Substitutions in an antibody Fv directed against Msed_0897

The starting design was an antibody Fv modelled against the UPF0248 protein Msed_0897 of Metallosphaera sedula, where it sat over a helix and the loop that follows. Structures and binding outcomes alike were computed, and none was measured. Residues are numbered sequentially along each chain.

Target: MTIKDELNRILWTRRDLENYSVLIVDRFKGLVEIPFPRIERVDNTYIYLDDDTVIPIHRVMEIRMKGQVIWSRTANRR

Starting design: VH: EVQLVQSGAEVKKPGASVKVSCKASGYTFTNSYIHWVRQAPGQGLEWIGGIVTNSDIIKYRQKFQGRVTMTADTSTSTVYMELSSLRSEDTAVYYCARLKREVKGGQATRSVDVWGQGTLVTVSS VL: DVQVTQSPSSLSASVGDRVTITCRSSQSLQDPGQLDFLSWYLHKPGKAPQLLIYEISDRASGVPDRFSGSGSGTDFTLTISSLQPEDFATYYCMQDSDLVLTFGQGTKVEIK

Folding the sequences together gives this model.
Amino acid sequence: MTIKDELNRILWTRRDLENYSVLIVDRFKGLVEIPFPRIERVDNTYIYLDDDTVIPIHRVMEIRMKGQVIWSRTANRR
Amino acid sequence: EVQLVQSGAEVKKPGASVKVSCKASGYTFTNSYIHWVRQAPGQGLEWIGGIVTNSDIIKYRQKFQGRVTMTADTSTSTVYMELSSLRSEDTAVYYCARLKREVKGGQATRSVDVWGQGTLVTVSS
Amino acid sequence: DVQVTQSPSSLSASVGDRVTITCRSSQSLQDPGQLDFLSWYLHKPGKAPQLLIYEISDRASGVPDRFSGSGSGTDFTLTISSLQPEDFATYYCMQDSDLVLTFGQGTKVEIK
Repeated sequence: MTIKDELNRILWTRRDLENYSVLIVDRFKGLVEIPFPRIERVDNTYIYLDDDTVIPIHRVMEIRMKGQVIWSRTANRR
Repeated sequence: EVQLVQSGAEVKKPGASVKVSCKASGYTFTNSYIHWVRQAPGQGLEWIGGIVTNSDIIKYRQKFQGRVTMTADTSTSTVYMELSSLRSEDTAVYYCARLKREVKGGQATRSVDVWGQGTLVTVSS
Repeated sequence: DVQVTQSPSSLSASVGDRVTITCRSSQSLQDPGQLDFLSWYLHKPGKAPQLLIYEISDRASGVPDRFSGSGSGTDFTLTISSLQPEDFATYYCMQDSDLVLTFGQGTKVEIK
């Protein structure tokens, strides 16, 4: 399952978005956690946030639910 | 001002195919979920399937699997439903409908809030 | 496979009557974050269905306050507190579970 498909599954099927977040790589800040309620939409290339911030999907390293890793780009990581 | 406008009525023979269009306006179409629902004469509402317009997420009711194809054209804000191998029991009014998603207090809400005007498809010999 | 059963299938009523329609879902939920989205629709011949109630009890924009929804678990109710002439129609409940829509069989409200 692609990262885009997993993001869209959560956005369209879950009520409890406040429990989900993405962990992204930022060039200056390192790993940054963004809660799902801030995500307005996802296309093939980008995540669009509620403040017009645009994040390339390839920067997503993990999806977390209540701090627990439920999707990871790398094996055996949390 | 959100509107879904469907293509006109169709008359088909058994074994043919029909392709119904649903054009959206008044909202951001890219990353939208459109459902298709039909009502045969004297029957209730029956869900056919749905599509996210900029994703590979498509769901069909099992009864229609293999006969239905849903596609989207984001450049024209239009969704299509094609039903093949038509039978007389496929005579119905076909509706498209928008699934609206909102976030309130960290929670998602969903409603199927806007419907197209309906497209009558008649299958007769 | 979700089943949604409405009761009654039809009823006759007069203007001013209180009308109650019930809807029962067969789905058992074990995950609160996947709570079903239950809605009520009004449908008249020759017109598109109209959303009345979403999220069990929230009125859609422009829907009069004589319409109310309630319920929990698997049992849900639509109430029309004082039936008006424009309310003679067929009513459907609809459950959205994992983006699969299931409609009840409908309740036809007819003038007495």

Heavy-chain Y33, L99 and R101 surrounded W12 on the target helix, while CDR-H3 formed backbone hydrogen bonds with target R15, L17 and E18. Light-chain D31 and E55 made salt bridges to target R14 and R15, respectively. Each mutant was built on and compared with the current lead, initially this design.

With heavy-chain A108E introduced, the predicted affinity fell. This CDR-H3 alanine had nestled against target R15 and L17, bonding to the R15 backbone, whereas glutamate only grazed target L11 and L17. The pose shifted and heavy-chain G106 lost its bond to target L17, suggesting that the site could not accommodate a longer, charged side chain.

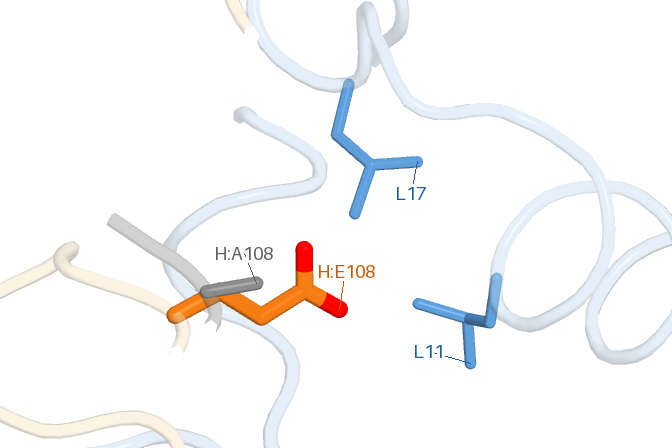
Heavy-chain A108E near target L11 and L17, with the old binder overlaid on the new pose (old side chain gray, new orange, target residues blue). These views use one predicted model apiece and draw its polar contacts as dashes; the text goes by what most predictions agree on, which may be fewer bonds.

Given heavy-chain N31Q, the binder was predicted to bind about as well as before. In CDR-H1, asparagine had rested on target R41, while the longer glutamine hydrogen-bonded to target N8, W12 and the V42 backbone. Loss of the light-chain D31 salt bridge may have offset these gains.

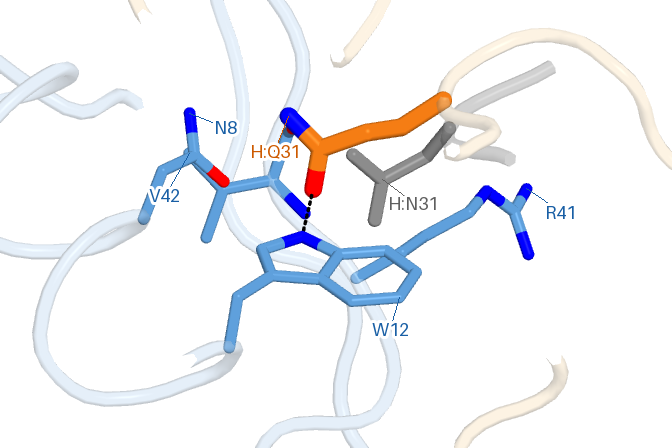
Heavy-chain N31Q with target N8, W12, R41 and V42.

Light-chain Q34E made little difference to modelled binding. The CDR-L1 glutamine had lain against target R14, but glutamate scarcely reached it, despite their complementary charges. Light-chain D31 lost its salt bridge, while heavy-chain D56 gained one with target K4.

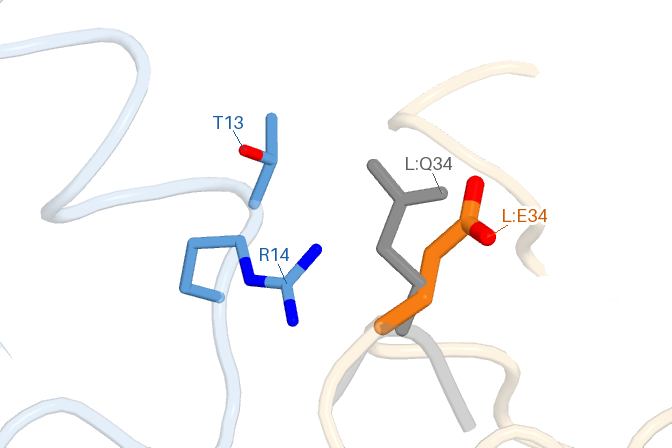
Light-chain Q34E beside target T13 and R14.

Heavy-chain Y33W and R101V together were expected to weaken the complex. Both original residues had contacted target W12, and the CDR-H3 arginine had also reached target L11 and the E40 backbone. Valine lacks that reach and side-chain hydrogen bonding, but the mutant could not be placed reliably, so the cause remained uncertain.

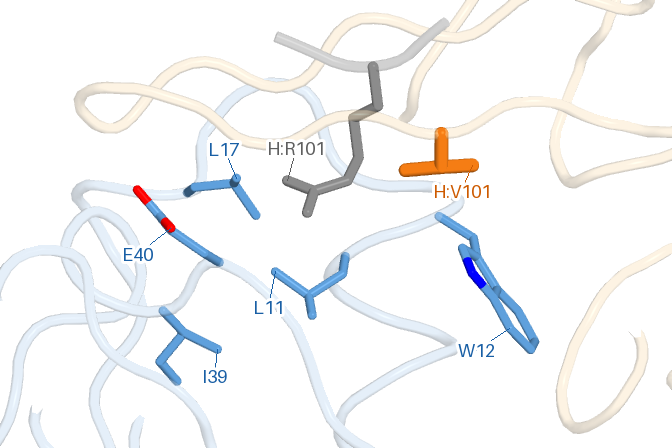
Heavy-chain R101V with target L11, W12, L17, I39 and E40.

With heavy-chain S55Y and R101I introduced, the computed affinity dropped, again without a dependable pose. The CDR-H2 serine had only skirted target K4, D5 and N8. Removal of heavy-chain R101, shared with the previous mutant, was a plausible cause, although it was not tested alone.

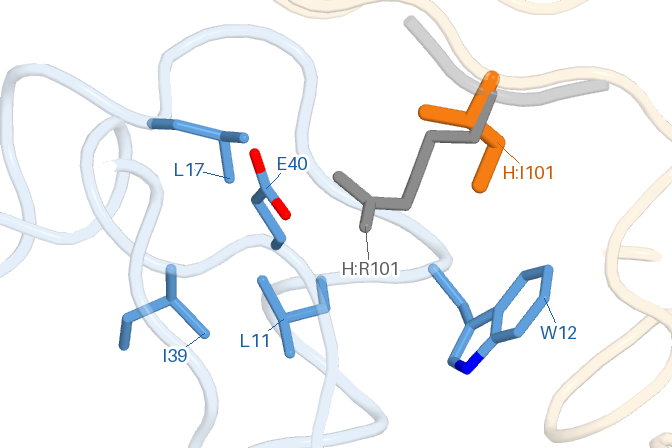
Heavy-chain R101I with target L11, W12, L17, I39 and E40.

A binder given heavy-chain Y33L and V52E was predicted to bind much like the current lead. Leucine preserved the contact with target W12, suggesting that an aromatic ring was dispensable there, and the CDR-H2 glutamate met W12 more fully than valine had. Heavy-chain Q107, however, lost its hydrogen bond to target E18.

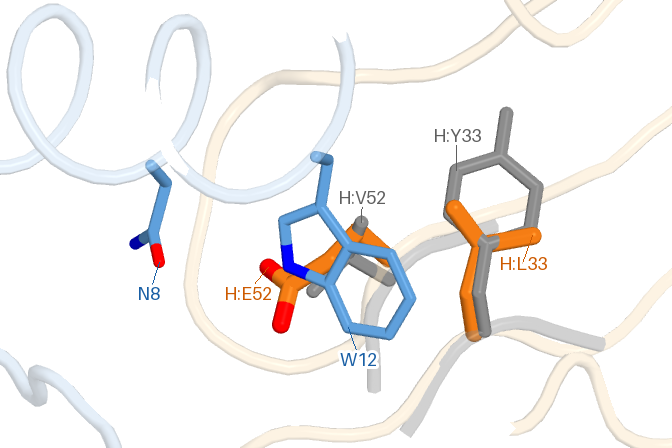
Heavy-chain Y33L and V52E near target N8 and W12.

Heavy-chain L99Q left modelled binding essentially unchanged. Glutamine leaned on target W12 as the CDR-H3 leucine had, so this contact apparently tolerated a polar side chain of similar size. Elsewhere, heavy-chain N31 exchanged its contact with target R41 for hydrogen bonds to target N8 and V42.

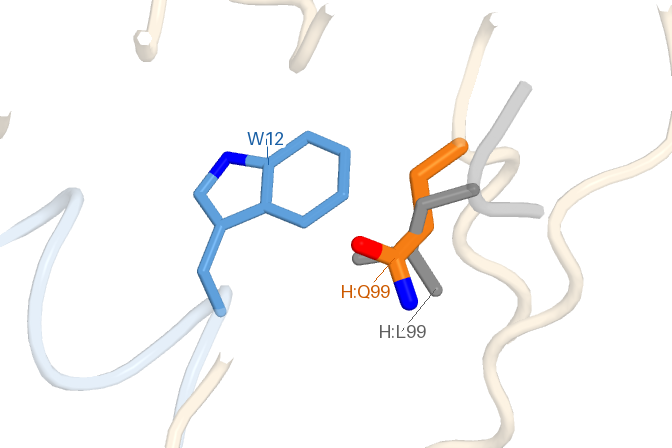
Heavy-chain L99Q beside target W12.

Heavy-chain Q107H with light-chain L99F was expected to loosen the complex. The glutamine had hydrogen-bonded to target E18, and the CDR-L3 leucine had touched target T13. Earlier mutants had lost that E18 bond without evident cost, so crowding by phenylalanine was a possibility, but no trustworthy pose was available to confirm it.

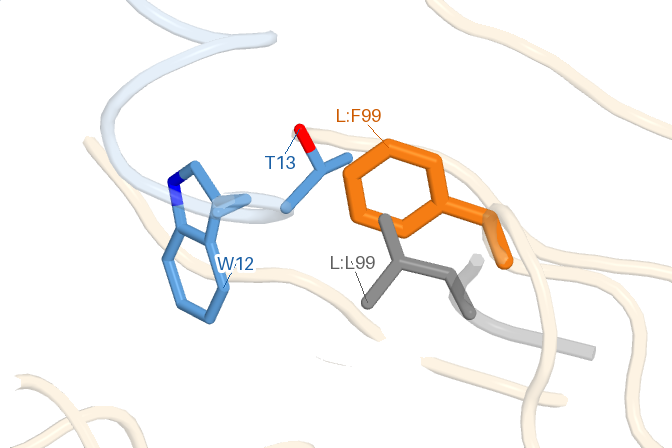
Light-chain L99F near target W12 and T13.

With heavy-chain N31Q and light-chain D31Q introduced, the predicted affinity held steady. The heavy-chain glutamine again bonded to target N8 and V42, while the light-chain substitution removed the salt bridge to target R14 and supplied no lasting contact. The effects may have cancelled.

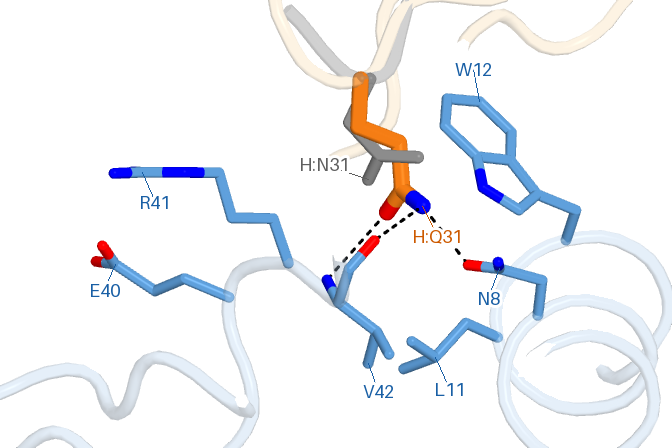
Heavy-chain N31Q among target N8, W12, R41 and V42.

Given heavy-chain V103F and G105A, the binder was predicted to bind less well. Valine had rested on target P37, whereas phenylalanine lay against target L17, and alanine lost the glycine's faint contact with target E18. Heavy-chain G106 also lost its backbone bonds to target L17 and E18, suggesting that added bulk had displaced the CDR-H3 tip.

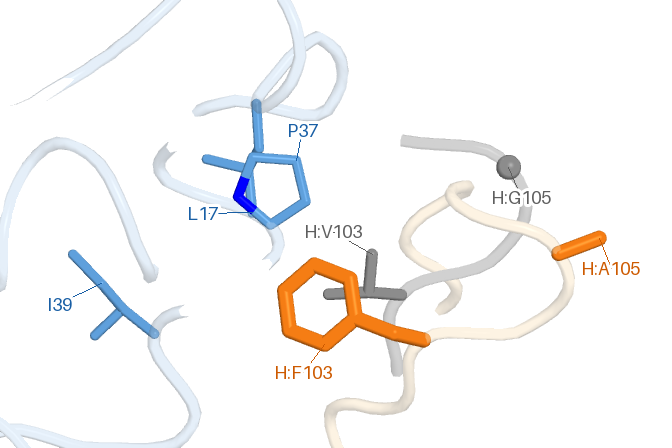
Heavy-chain V103F and G105A with target L17, P37 and I39.

Heavy-chain G106T with light-chain F37K made modelled binding slightly worse. Threonine kept the glycine's backbone bonds and added contacts with target E18 and P37. In CDR-L1, however, a ring lying against target R15 gave way to a positive charge, and repulsion may have outweighed those additions. The starting design remained the current lead.

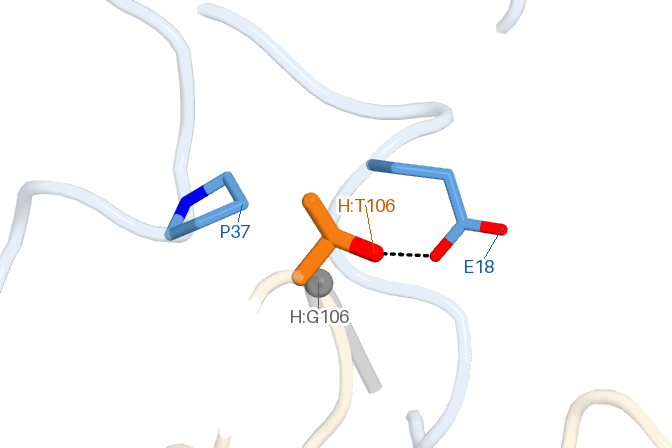
Heavy-chain G106T beside target E18 and P37.

Heavy-chain R110F with light-chain L35Y was expected to strengthen the complex. The CDR-H3 arginine had bonded to the backbone of target W12, whereas phenylalanine packed against that residue. The CDR-L1 leucine had contacted target R15, while tyrosine settled on target T13 and formed a backbone hydrogen bond with it. Aromatic packing, the new bond or both could have been responsible, and the pair was carried forward.

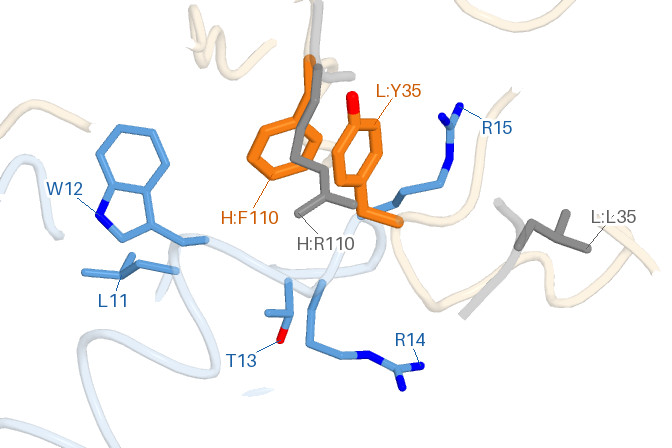
Heavy-chain R110F and light-chain L35Y along target L11 to R15, with the old binder overlaid on the new pose.

With heavy-chain Y33A and light-chain Q34I added, the predicted affinity rose. Alanine still touched target W12, and isoleucine, like the glutamine before it, only brushed target T13 to R15, so the local contacts did not explain the gain. New contacts from heavy-chain T28, N54 and S55 to target R41, K4 and N8, respectively, may have contributed. This mutant became the current lead.

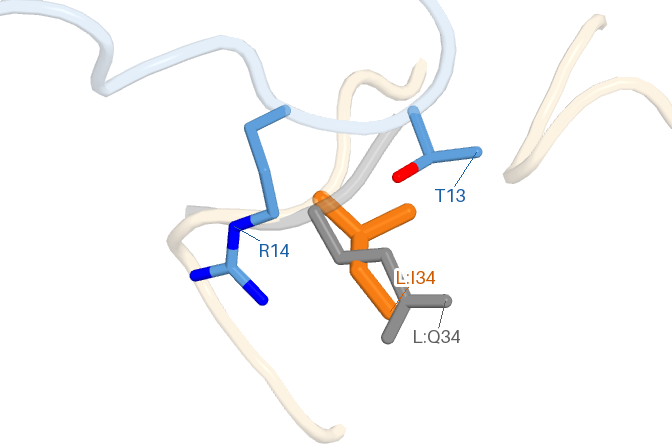
Light-chain Q34I near target T13 and R14.

Given heavy-chain N31M and I57Y, the binder was predicted to bind about equally well. Methionine had only glancing contact with target R41, on which asparagine had rested, while the CDR-H2 tyrosine kept the isoleucine's contacts with target N8 and R9 and extended to target D5. These changes may have balanced, and neither was retained.

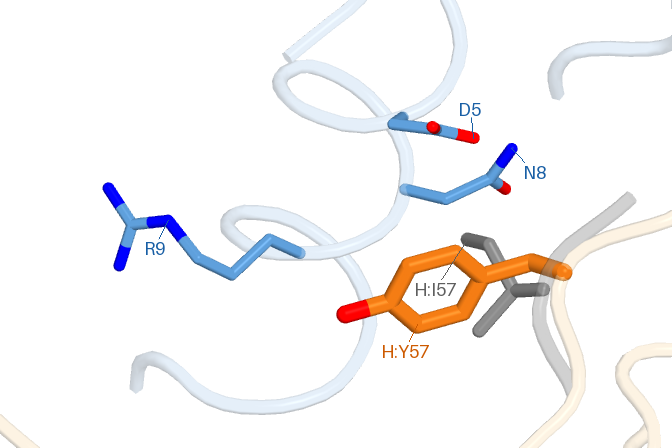
Heavy-chain I57Y with target D5, N8 and R9, with the old binder overlaid on the new pose.

Light-chain D98A improved modelled binding. The CDR-L3 aspartate had hardly engaged target T13, whereas alanine sat against it, probably because a methyl group is easier to bury than a carboxylate. Heavy-chain R101 gained a bond to the target I39 backbone, although light-chain E55 lost its salt bridge to target R15. The substitution was kept.

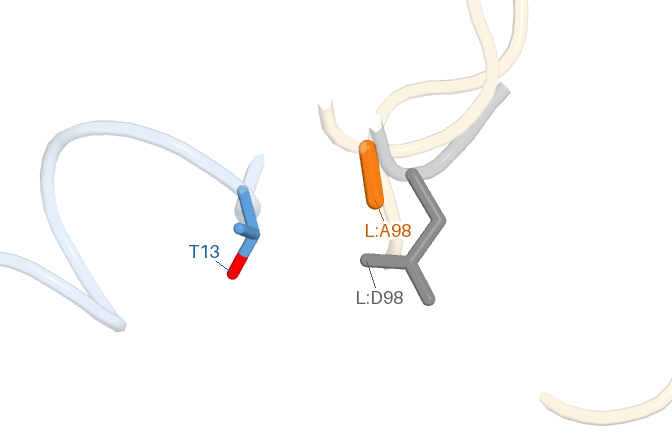
Light-chain D98A beside target T13.

The best design thus combined heavy-chain Y33A and R110F with light-chain Q34I, L35Y and D98A. It was predicted to bind far better than the starting design, and its interface was modelled with confidence.

Final design: VH: EVQLVQSGAEVKKPGASVKVSCKASGYTFTNSAIHWVRQAPGQGLEWIGGIVTNSDIIKYRQKFQGRVTMTADTSTSTVYMELSSLRSEDTAVYYCARLKREVKGGQATFSVDVWGQGTLVTVSS VL: DVQVTQSPSSLSASVGDRVTITCRSSQSLQDPGIYDFLSWYLHKPGKAPQLLIYEISDRASGVPDRFSGSGSGTDFTLTISSLQPEDFATYYCMQDSALVLTFGQGTKVEIK

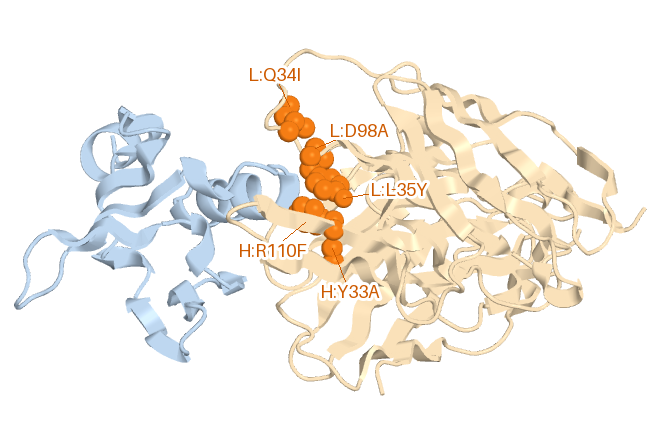
The final complex, with the target pale blue, the binder pale orange and side chains that differ from the start as orange spheres.

Overall, the predictions favored a largely nonpolar surround for target W12 and T13. Heavy-chain A33, V52, L99 and F110 lined W12, although positions 52 and 99 also accepted polar residues. Light-chain A98 and L99 met T13, with light-chain Y35 bonding to its backbone. Among the retained substitutions, only the small, neutral residue at light-chain position 98 showed its benefit in isolation.

The predictions also favored a CDR-H3 able to hydrogen-bond to the target backbone, with a long arginine at heavy-chain position 101 and compact residues at 103, 105 and 108. Target R15 appeared to prefer an aromatic neighbor to a positive one at light-chain position 37, whereas individual salt bridges could be lost without a net penalty. The changes to avoid were glutamate at heavy-chain position 108 and, on the less direct evidence of paired substitutions, branched aliphatic residues in place of heavy-chain R101 and added bulk at heavy-chain positions 103 and 105 or light-chain position 99.